# Fitting a minibinder to the UPF0102 protein DMG65_21140

How can a small protein cover greasy side chains while satisfying the charges and backbone groups around them? This site on the bacterial UPF0102 protein DMG65_21140 mixes all three across helices, strands and loops.

Target sequence: MSGRFVQLTIRALDSLTALLPRRNPSPRHLRTGVRGEEEAYFYLRRQGYVIIARNYRTPHSRSELDIVAWDGDTLCFIEVKTRTSRSYRPAEMAVDFDKQCDLSRVARAFMRKIAGQPPIRFDVLSVYLEPGLPPDITLFENAFTMR

Starting minibinder, 93 residues: MKLRIEKFDDPERIRRDFRENPEVYKWRREANRDLLKDIYGLSEEQAEAVLDIADEFLREGYPFSFQKPGEDDGLSAEIAAGDDNELVIEVEQ

Modelled complex:
């Protein structure tokens, strides 16, 4: 029964959590010099996304898909935008049309590798980093549609 | 490749979603199998074995991720050293 390995692993993980003090449960040492893409990655994992690829590109593409993940039944192509200062209005949600076309081409290449036709979504994940504070992360779902 | 398993704060949400949406998770599994073979270079048997493990974790409320060796910007190693929220299972090809 394949589940016995999983159950033992879960018990081990829970036992370690209960027995060990958290030495640095926050990724504070990672926040110094950490790229916004790493913070986005952990945010999505904490939200229950299933991340299946990062930085996916084809040999001839000019752009890459930053994060490809399942959100339930939906396949999400997530563009990560990192800010180091807060503007009057965040403009990071906008992905220009040429970039949308590039990302759409790479997403189509990705989709050719799988059977089925899941619903898809192109999202922007904005990460605001301020030293000494937790990251401020906002997900903008459906930032643009397939071109 | 590595199969990363997440300790999730609300495992009942994951368990319920997996239990209540069997057709969604069936076709997600088929798509993931295709991706494991094409992007991660696994054989059919290797991909099925990874997915059997991954689905057992989903059933227990633990989401997962796929990762190529070297794509983990050092965080996997740090997690192994002291992060309570993740387990990494490396799959040999």
């Amino acid at each position: 029964m394949s589940g016995r390995f999983v159950q033992l692993t879960i018990r081990a993980l829970d036992s370690l959590t209960a027995l060990l003090p958290r030495r640095n449960p926050s990724p504070r040492h990672l926040r110094t010099g950490v790229r916004g893409e790493e913070e986005a990655y952990f945010y999505l994992r904490r939200q229950g996304y299933v991340i299946i690829a990062r930085n996916y590109r084809t040999p001839h593409s000019r752009s890459e898909l930053d994060i490809v993940a399942w959100d339930g039944d939906t396949l999400c192509f997530i563009e990560v935008k990192t800010r180091t200062s807060r503007s009057y209005r965040p403009a990071e949600m906008a992905v220009d049309f040429d970039k949308q076309c590039d990302l759409s081409r790479v997403a189509r290449a990705f989709m050719r590798k799988i059977a089925g036709q899941p619903p898809i979504r192109f999202d922007v994940l904005s990460v605001y980093l301020e030293p000494g504070l937790p990251p401020d992360i906002t997900l903008f779902e459906n930032a643009f549609t397939m071109r | 490749m590595k199969l990363r398993i997440e300790k999730f704060d609300d495992p009942e949400r994951i368990r319920r979603d997996f239990r209540e949406n069997p057709e969604v998770y069936k076709w997600r599994r088929e798509a993931n199998r295709d991706l494991l073979k094409d992007i991660y270079g696994l054989s059919e048997e290797q991909a099925e074995a990874v997915l059997d493990i991954a689905d057992e974790f989903l059933r227990e409320g633990y989401p997962f991720s796929f990762q190529k060796p070297g794509e983990d910007d050092g965080l996997s190693a740090e997690i192994a050293a002291g992060d309570d929220n993740e387990l990494v299972i490396e799959v040999e090809q």

All structures and outcomes here are predictions from a structural model, plausible but never measured. Each mutant makes one swap in the running best, initially the starting binder.

## R28F

Problem: Binder R28, in helix 2, rests against target W70 and hydrogen-bonds to the backbone of target G72. Can phenylalanine stand in?

Solution: The mutant is predicted to bind far worse and is dropped. It has no reliable bound position. The ring's inability to replace arginine's hydrogen bond may be responsible.

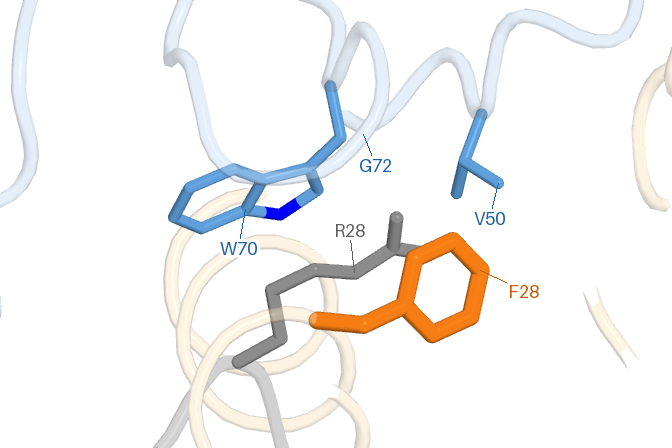
R28F overlaid on the earlier pose near target V50, W70 and G72, with the old side chain gray, the new orange and target residues blue. These views use one predicted model apiece and draw its polar contacts as dashes; the discussion ignores those that don't recur across predictions.

## E60M

Problem: In binder helix 3, E60 touches target Q7 and I10, hydrogen-bonding to the former. What does methionine do?

Solution: Predicted binding is about level, so E60 stays. Methionine finds no steady contact and the binder shifts. Binder K7 and E56 lose target D14 and S2, respectively, while a new hydrogen bond from binder S65 to target Y41 perhaps compensates.

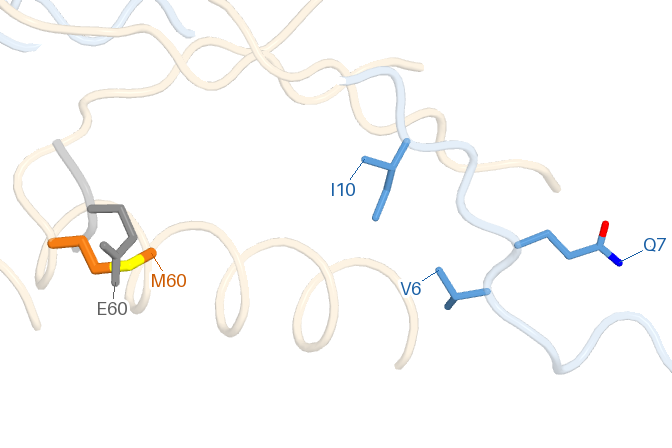
E60M beside target V6, Q7 and I10.

## E6V

Problem: Binder loop residue E6 lies against target R45 and forms a salt bridge with it. How does uncharged valine fare?

Solution: It brings a predicted gain and joins the running best. Valine still touches target R45, suggesting that nonpolar contact with the arginine serves this position better than charge pairing.

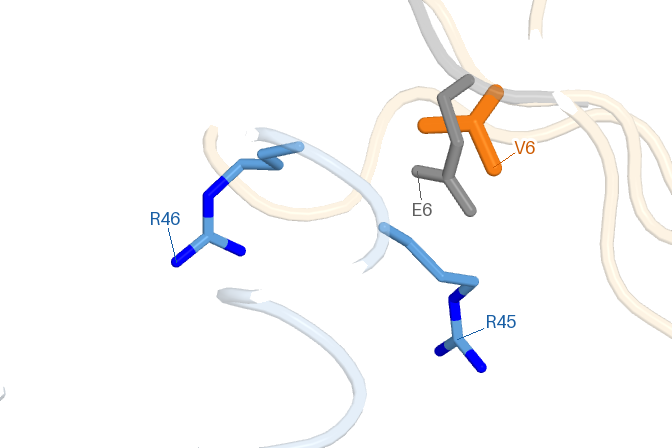
E6V beside target R45 and R46.

## N32M

Problem: N32, in binder helix 2, hydrogen-bonds to target W70. What follows when methionine replaces it?

Solution: This mutant is predicted to bind worse and is set aside. Methionine reaches target I52 and nearby contacts rearrange, but the added packing apparently cannot repay the lost hydrogen bond.

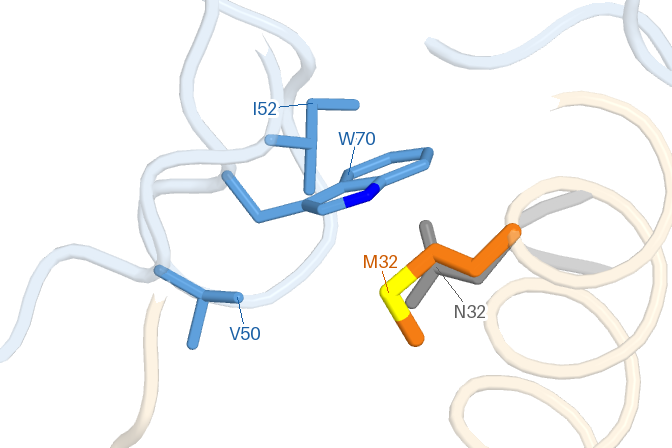
N32M among target V50, I52 and W70.

## R28F with V6 in place

Problem: Binder R28 again offers contact with target W70 and a hydrogen bond to target G72. How does phenylalanine fare now that the binder carries V6?

Solution: The predicted loss is again large, with no dependable pose, so R28 stays. The need for arginine here seems independent of the swap at position 6.

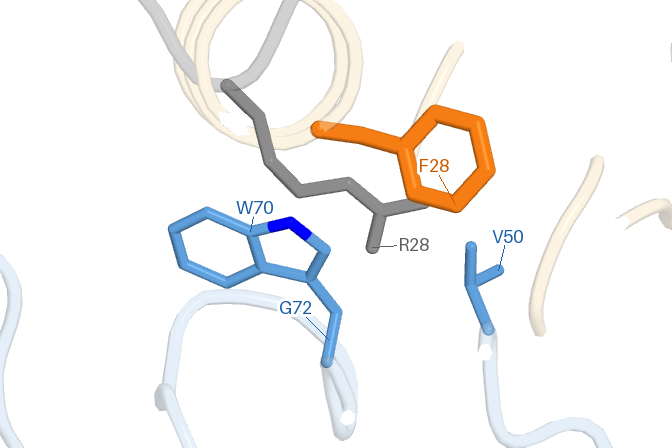
R28F overlaid on the running best's pose, with target V50, W70 and G72.

## E86W

Problem: Binder loop residue E86 forms a salt bridge with target R45. Does tryptophan suit this spot?

Solution: A large predicted loss rules it out. The complex cannot be modelled with confidence, so either the missing charge or the added bulk could be the cause.

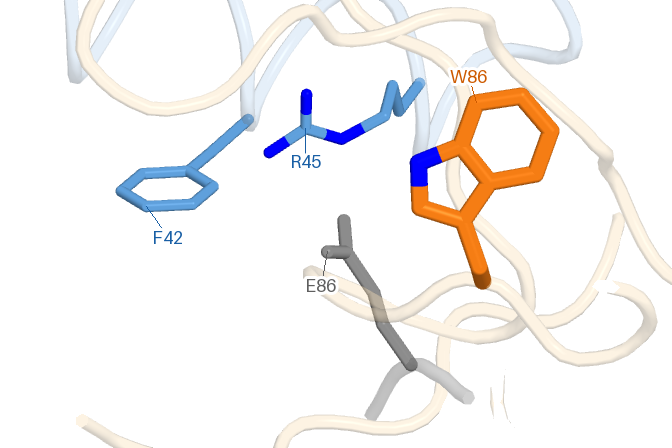
E86W overlaid on the earlier pose, near target F42 and R45.

## F8D

Problem: F8, in a binder loop, lies across target R46, Q47 and G48. What happens with a small, acidic aspartate?

Solution: The mutant is predicted to bind far worse, and F8 stays. There are no trustworthy contacts to explain why. Possibly another negative charge beside binder D9 and D10 disturbs the loop.

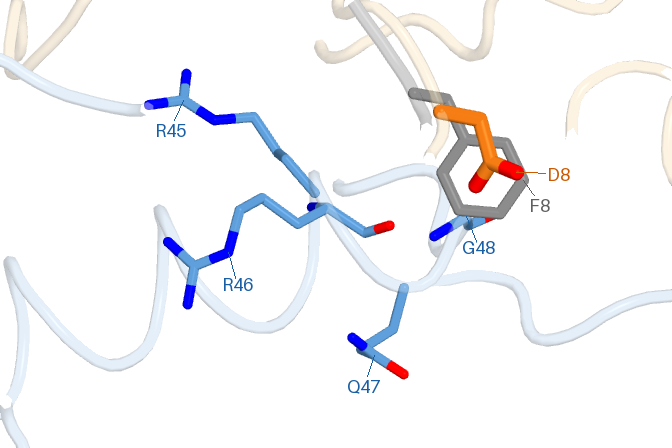
F8D with target R45, R46, Q47 and G48.

## Y62K

Problem: Binder loop residue Y62 contacts target I10 and L13 and hydrogen-bonds to target D14. How does positively charged lysine compare?

Solution: It causes a large predicted loss and is discarded, with the binder's placement uncertain. Lysine could in principle pair with the aspartate, but probably cannot cover the nonpolar residues as a ring does.

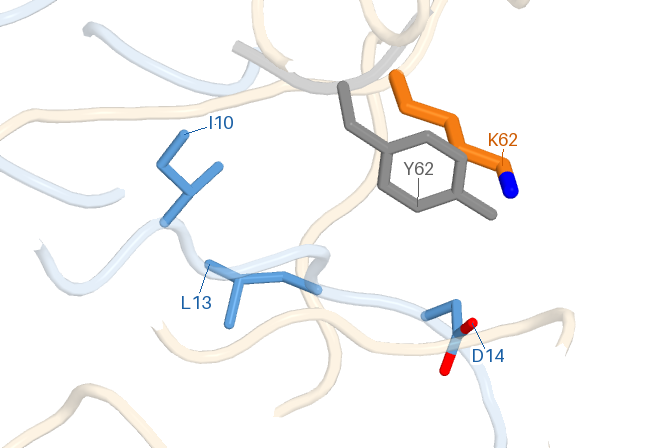
Y62K near target I10, L13 and D14.

## Y62G

Problem: Glycine removes the binder Y62 side chain that meets target I10, L13 and D14. What is the effect?

Solution: This mutant too is predicted to bind far worse and lacks a reliable pose, so Y62 remains. Both swaps suggest that tyrosine's combined packing and hydrogen bonding matter.

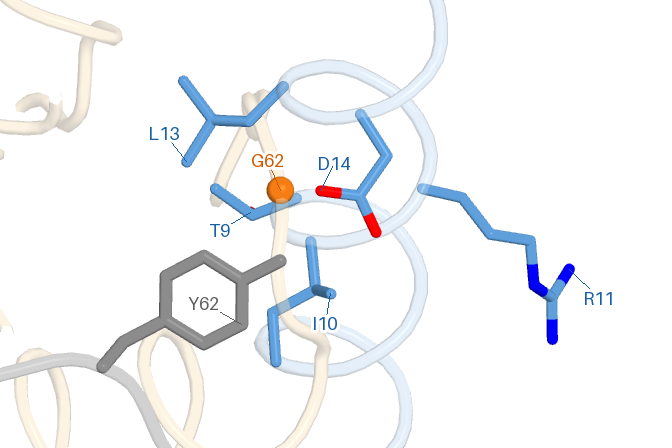
Y62G overlaid on the earlier pose, with target residues including I10, L13 and D14.

## F8G

Problem: Binder F8 covers target R46, Q47 and G48. What does glycine do in its place?

Solution: The predicted gain is large, making this the running best. Glycine only grazes target R46, but neighboring binder D9 now engages that arginine through packing, a salt bridge and a backbone-to-backbone hydrogen bond. Glycine's flexibility probably permits a loop shape that neither phenylalanine nor aspartate favors.

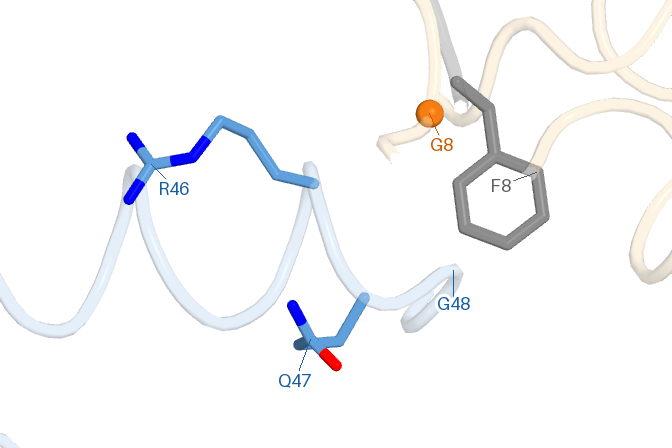
F8G beside target R46, Q47 and G48.

## F57N

Problem: In binder helix 3, F57 sits against target V6, T9 and I10. How does small, polar asparagine fare?

Solution: Predicted binding hardly changes, and F57 is kept. Asparagine just brushes target Q7, the binder shifts, and binder E60 loses its hydrogen bond to that glutamine. The contacts do not explain this tolerance.

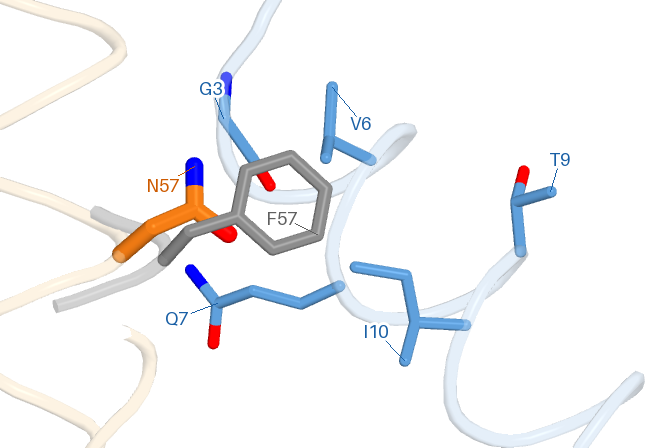
F57N with target G3, V6, Q7, T9 and I10.

## I39Q

Problem: I39, in binder helix 2, nestles against target Y56, F110 and K113. What changes with glutamine?

Solution: The result is a predicted loss, so I39 stays. Glutamine loses target F110 and scarcely reaches the other two. A polar amide likely suits this aromatic patch poorly, despite a new salt bridge between binder D84 and target R46.

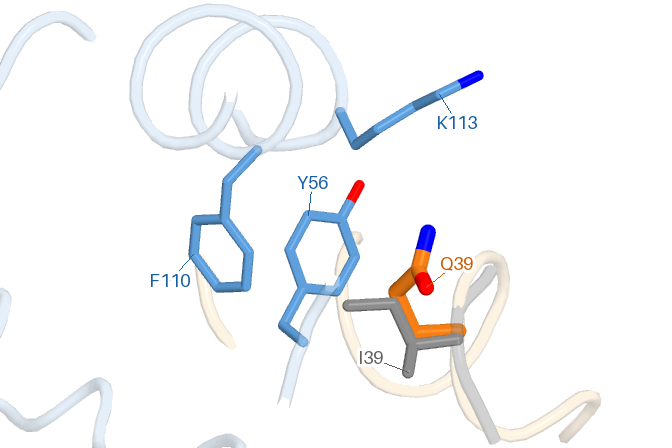
I39Q facing target Y56, F110 and K113.

## L35V

Problem: Binder L35, also in helix 2, contacts target I52, F110 and I114. How does the shorter valine compare?

Solution: The mutant is predicted to bind better and becomes the running best. Valine keeps target I52 and F110, while binder D34 picks up target I114. Binder D38 loses its salt bridge to target K113, and binder S65 loses target Y41. The helix may seat more comfortably, though the contacts leave the reason unclear.

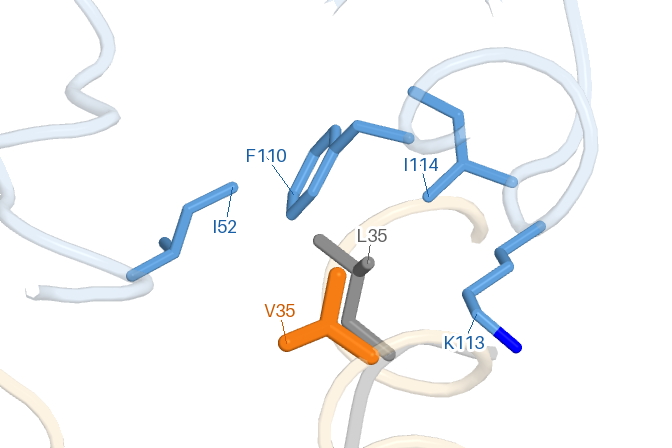
L35V among target I52, F110, K113 and I114.

## I53F

Problem: I53, in binder helix 3, only skims target S2 and V6. What does a larger phenylalanine bring?

Solution: Predicted binding is essentially unchanged, and the swap is not kept. The ring meets target F5 and V6, and binder E56 moves from target G3 to S2. Extra packing here seems to matter little.

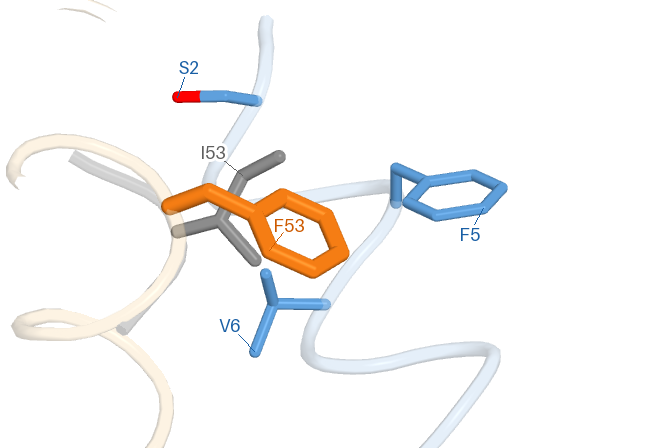
I53F beside target S2, F5 and V6.

## Y25K

Problem: Binder Y25, in helix 2, makes only glancing contact with target G72. What happens with lysine?

Solution: A large predicted loss leaves Y25 in place. No dependable pose emerges, and so faint a contact cannot explain the result. The tyrosine may instead support the binder's own fold.

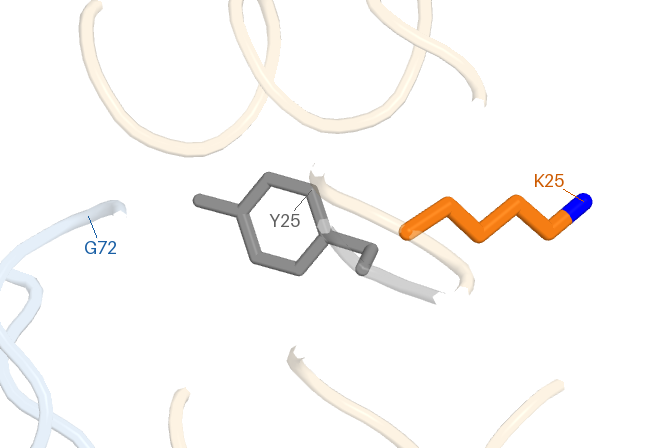
Y25K overlaid on the earlier pose, near target G72.

## D84E

Problem: Binder loop residue D84 touches target F42. Does lengthening it to glutamate matter?

Solution: The prediction is about even, so D84 stays. Glutamate holds no steady contact, suggesting that this touch contributes little.

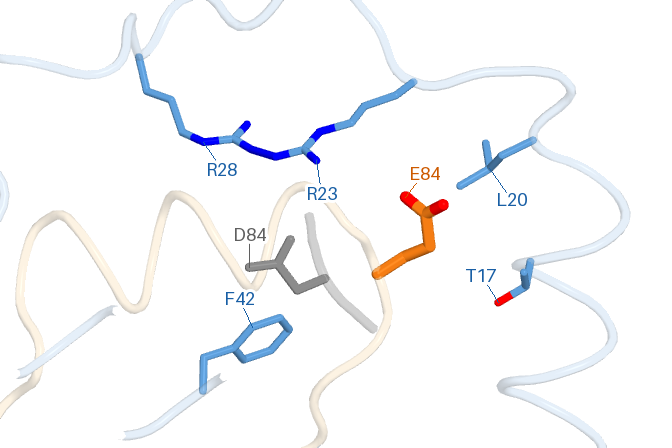
D84E with target T17, L20, R23, R28 and F42.

## F64Y

Problem: F64, in binder strand 2, leans on target V50 and shares a backbone hydrogen bond with target I51. What does tyrosine's hydroxyl change?

Solution: Predicted binding holds steady, and F64 is retained. Both contacts persist, probably because neither needs the ring's tip. Elsewhere, binder D38 regains its salt bridge to target K113, and binder D84 leaves target F42.

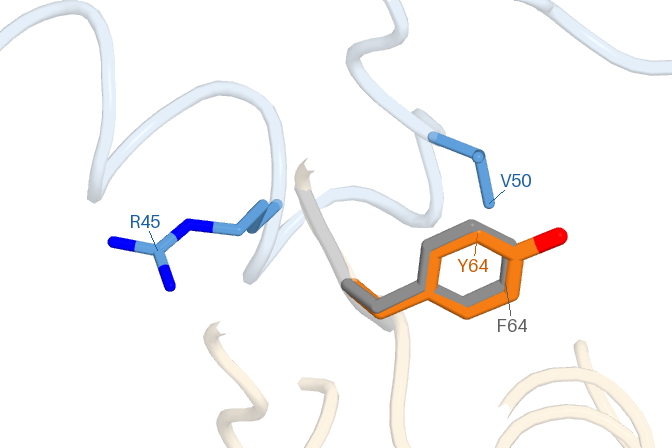
F64Y near target R45 and V50.

## E6V/F8G/L35V

The best design overall carries E6V/F8G/L35V. It is predicted to bind far better than the start, with a confidently modelled interface.

Final sequence: MKLRIVKGDDPERIRRDFRENPEVYKWRREANRDVLKDIYGLSEEQAEAVLDIADEFLREGYPFSFQKPGEDDGLSAEIAAGDDNELVIEVEQ

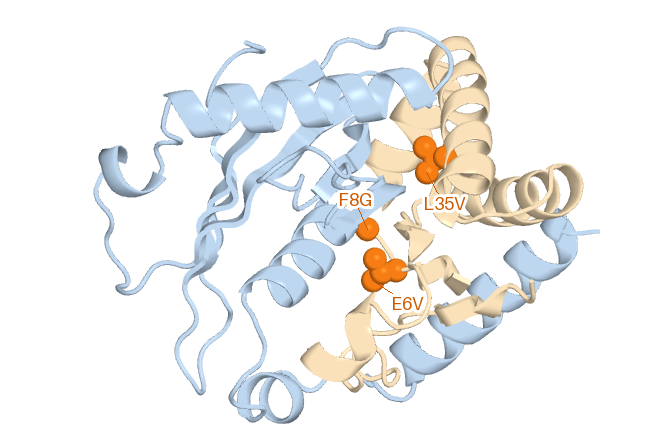
The final complex, with the target pale blue, the binder pale orange and the E6V/F8G/L35V side chains as orange spheres.

## What this target wants

The predictions favor a binder helix that covers target I52, Y56 and F110 with compact nonpolar side chains, V35 and I39. Around target W70 and G72, they favor hydrogen bonds from binder R28 and N32. Binder F64 and F66 pair with the backbone of target I51, while binder Y62 supplies a ring for target I10 and a hydrogen bond to target D14.

Target R45 and R46 are best served in the models by acidic binder E86 and D9, with valine at binder position 6 and glycine at 8. Binder positions 53, 57, 60, 64 and 84 tolerate the swaps tried.

The predictions argue against greasy replacements at binder positions 28, 32 and 86, aspartate at 8, a polar side chain at 39, and giving up the tyrosines at 25 and 62.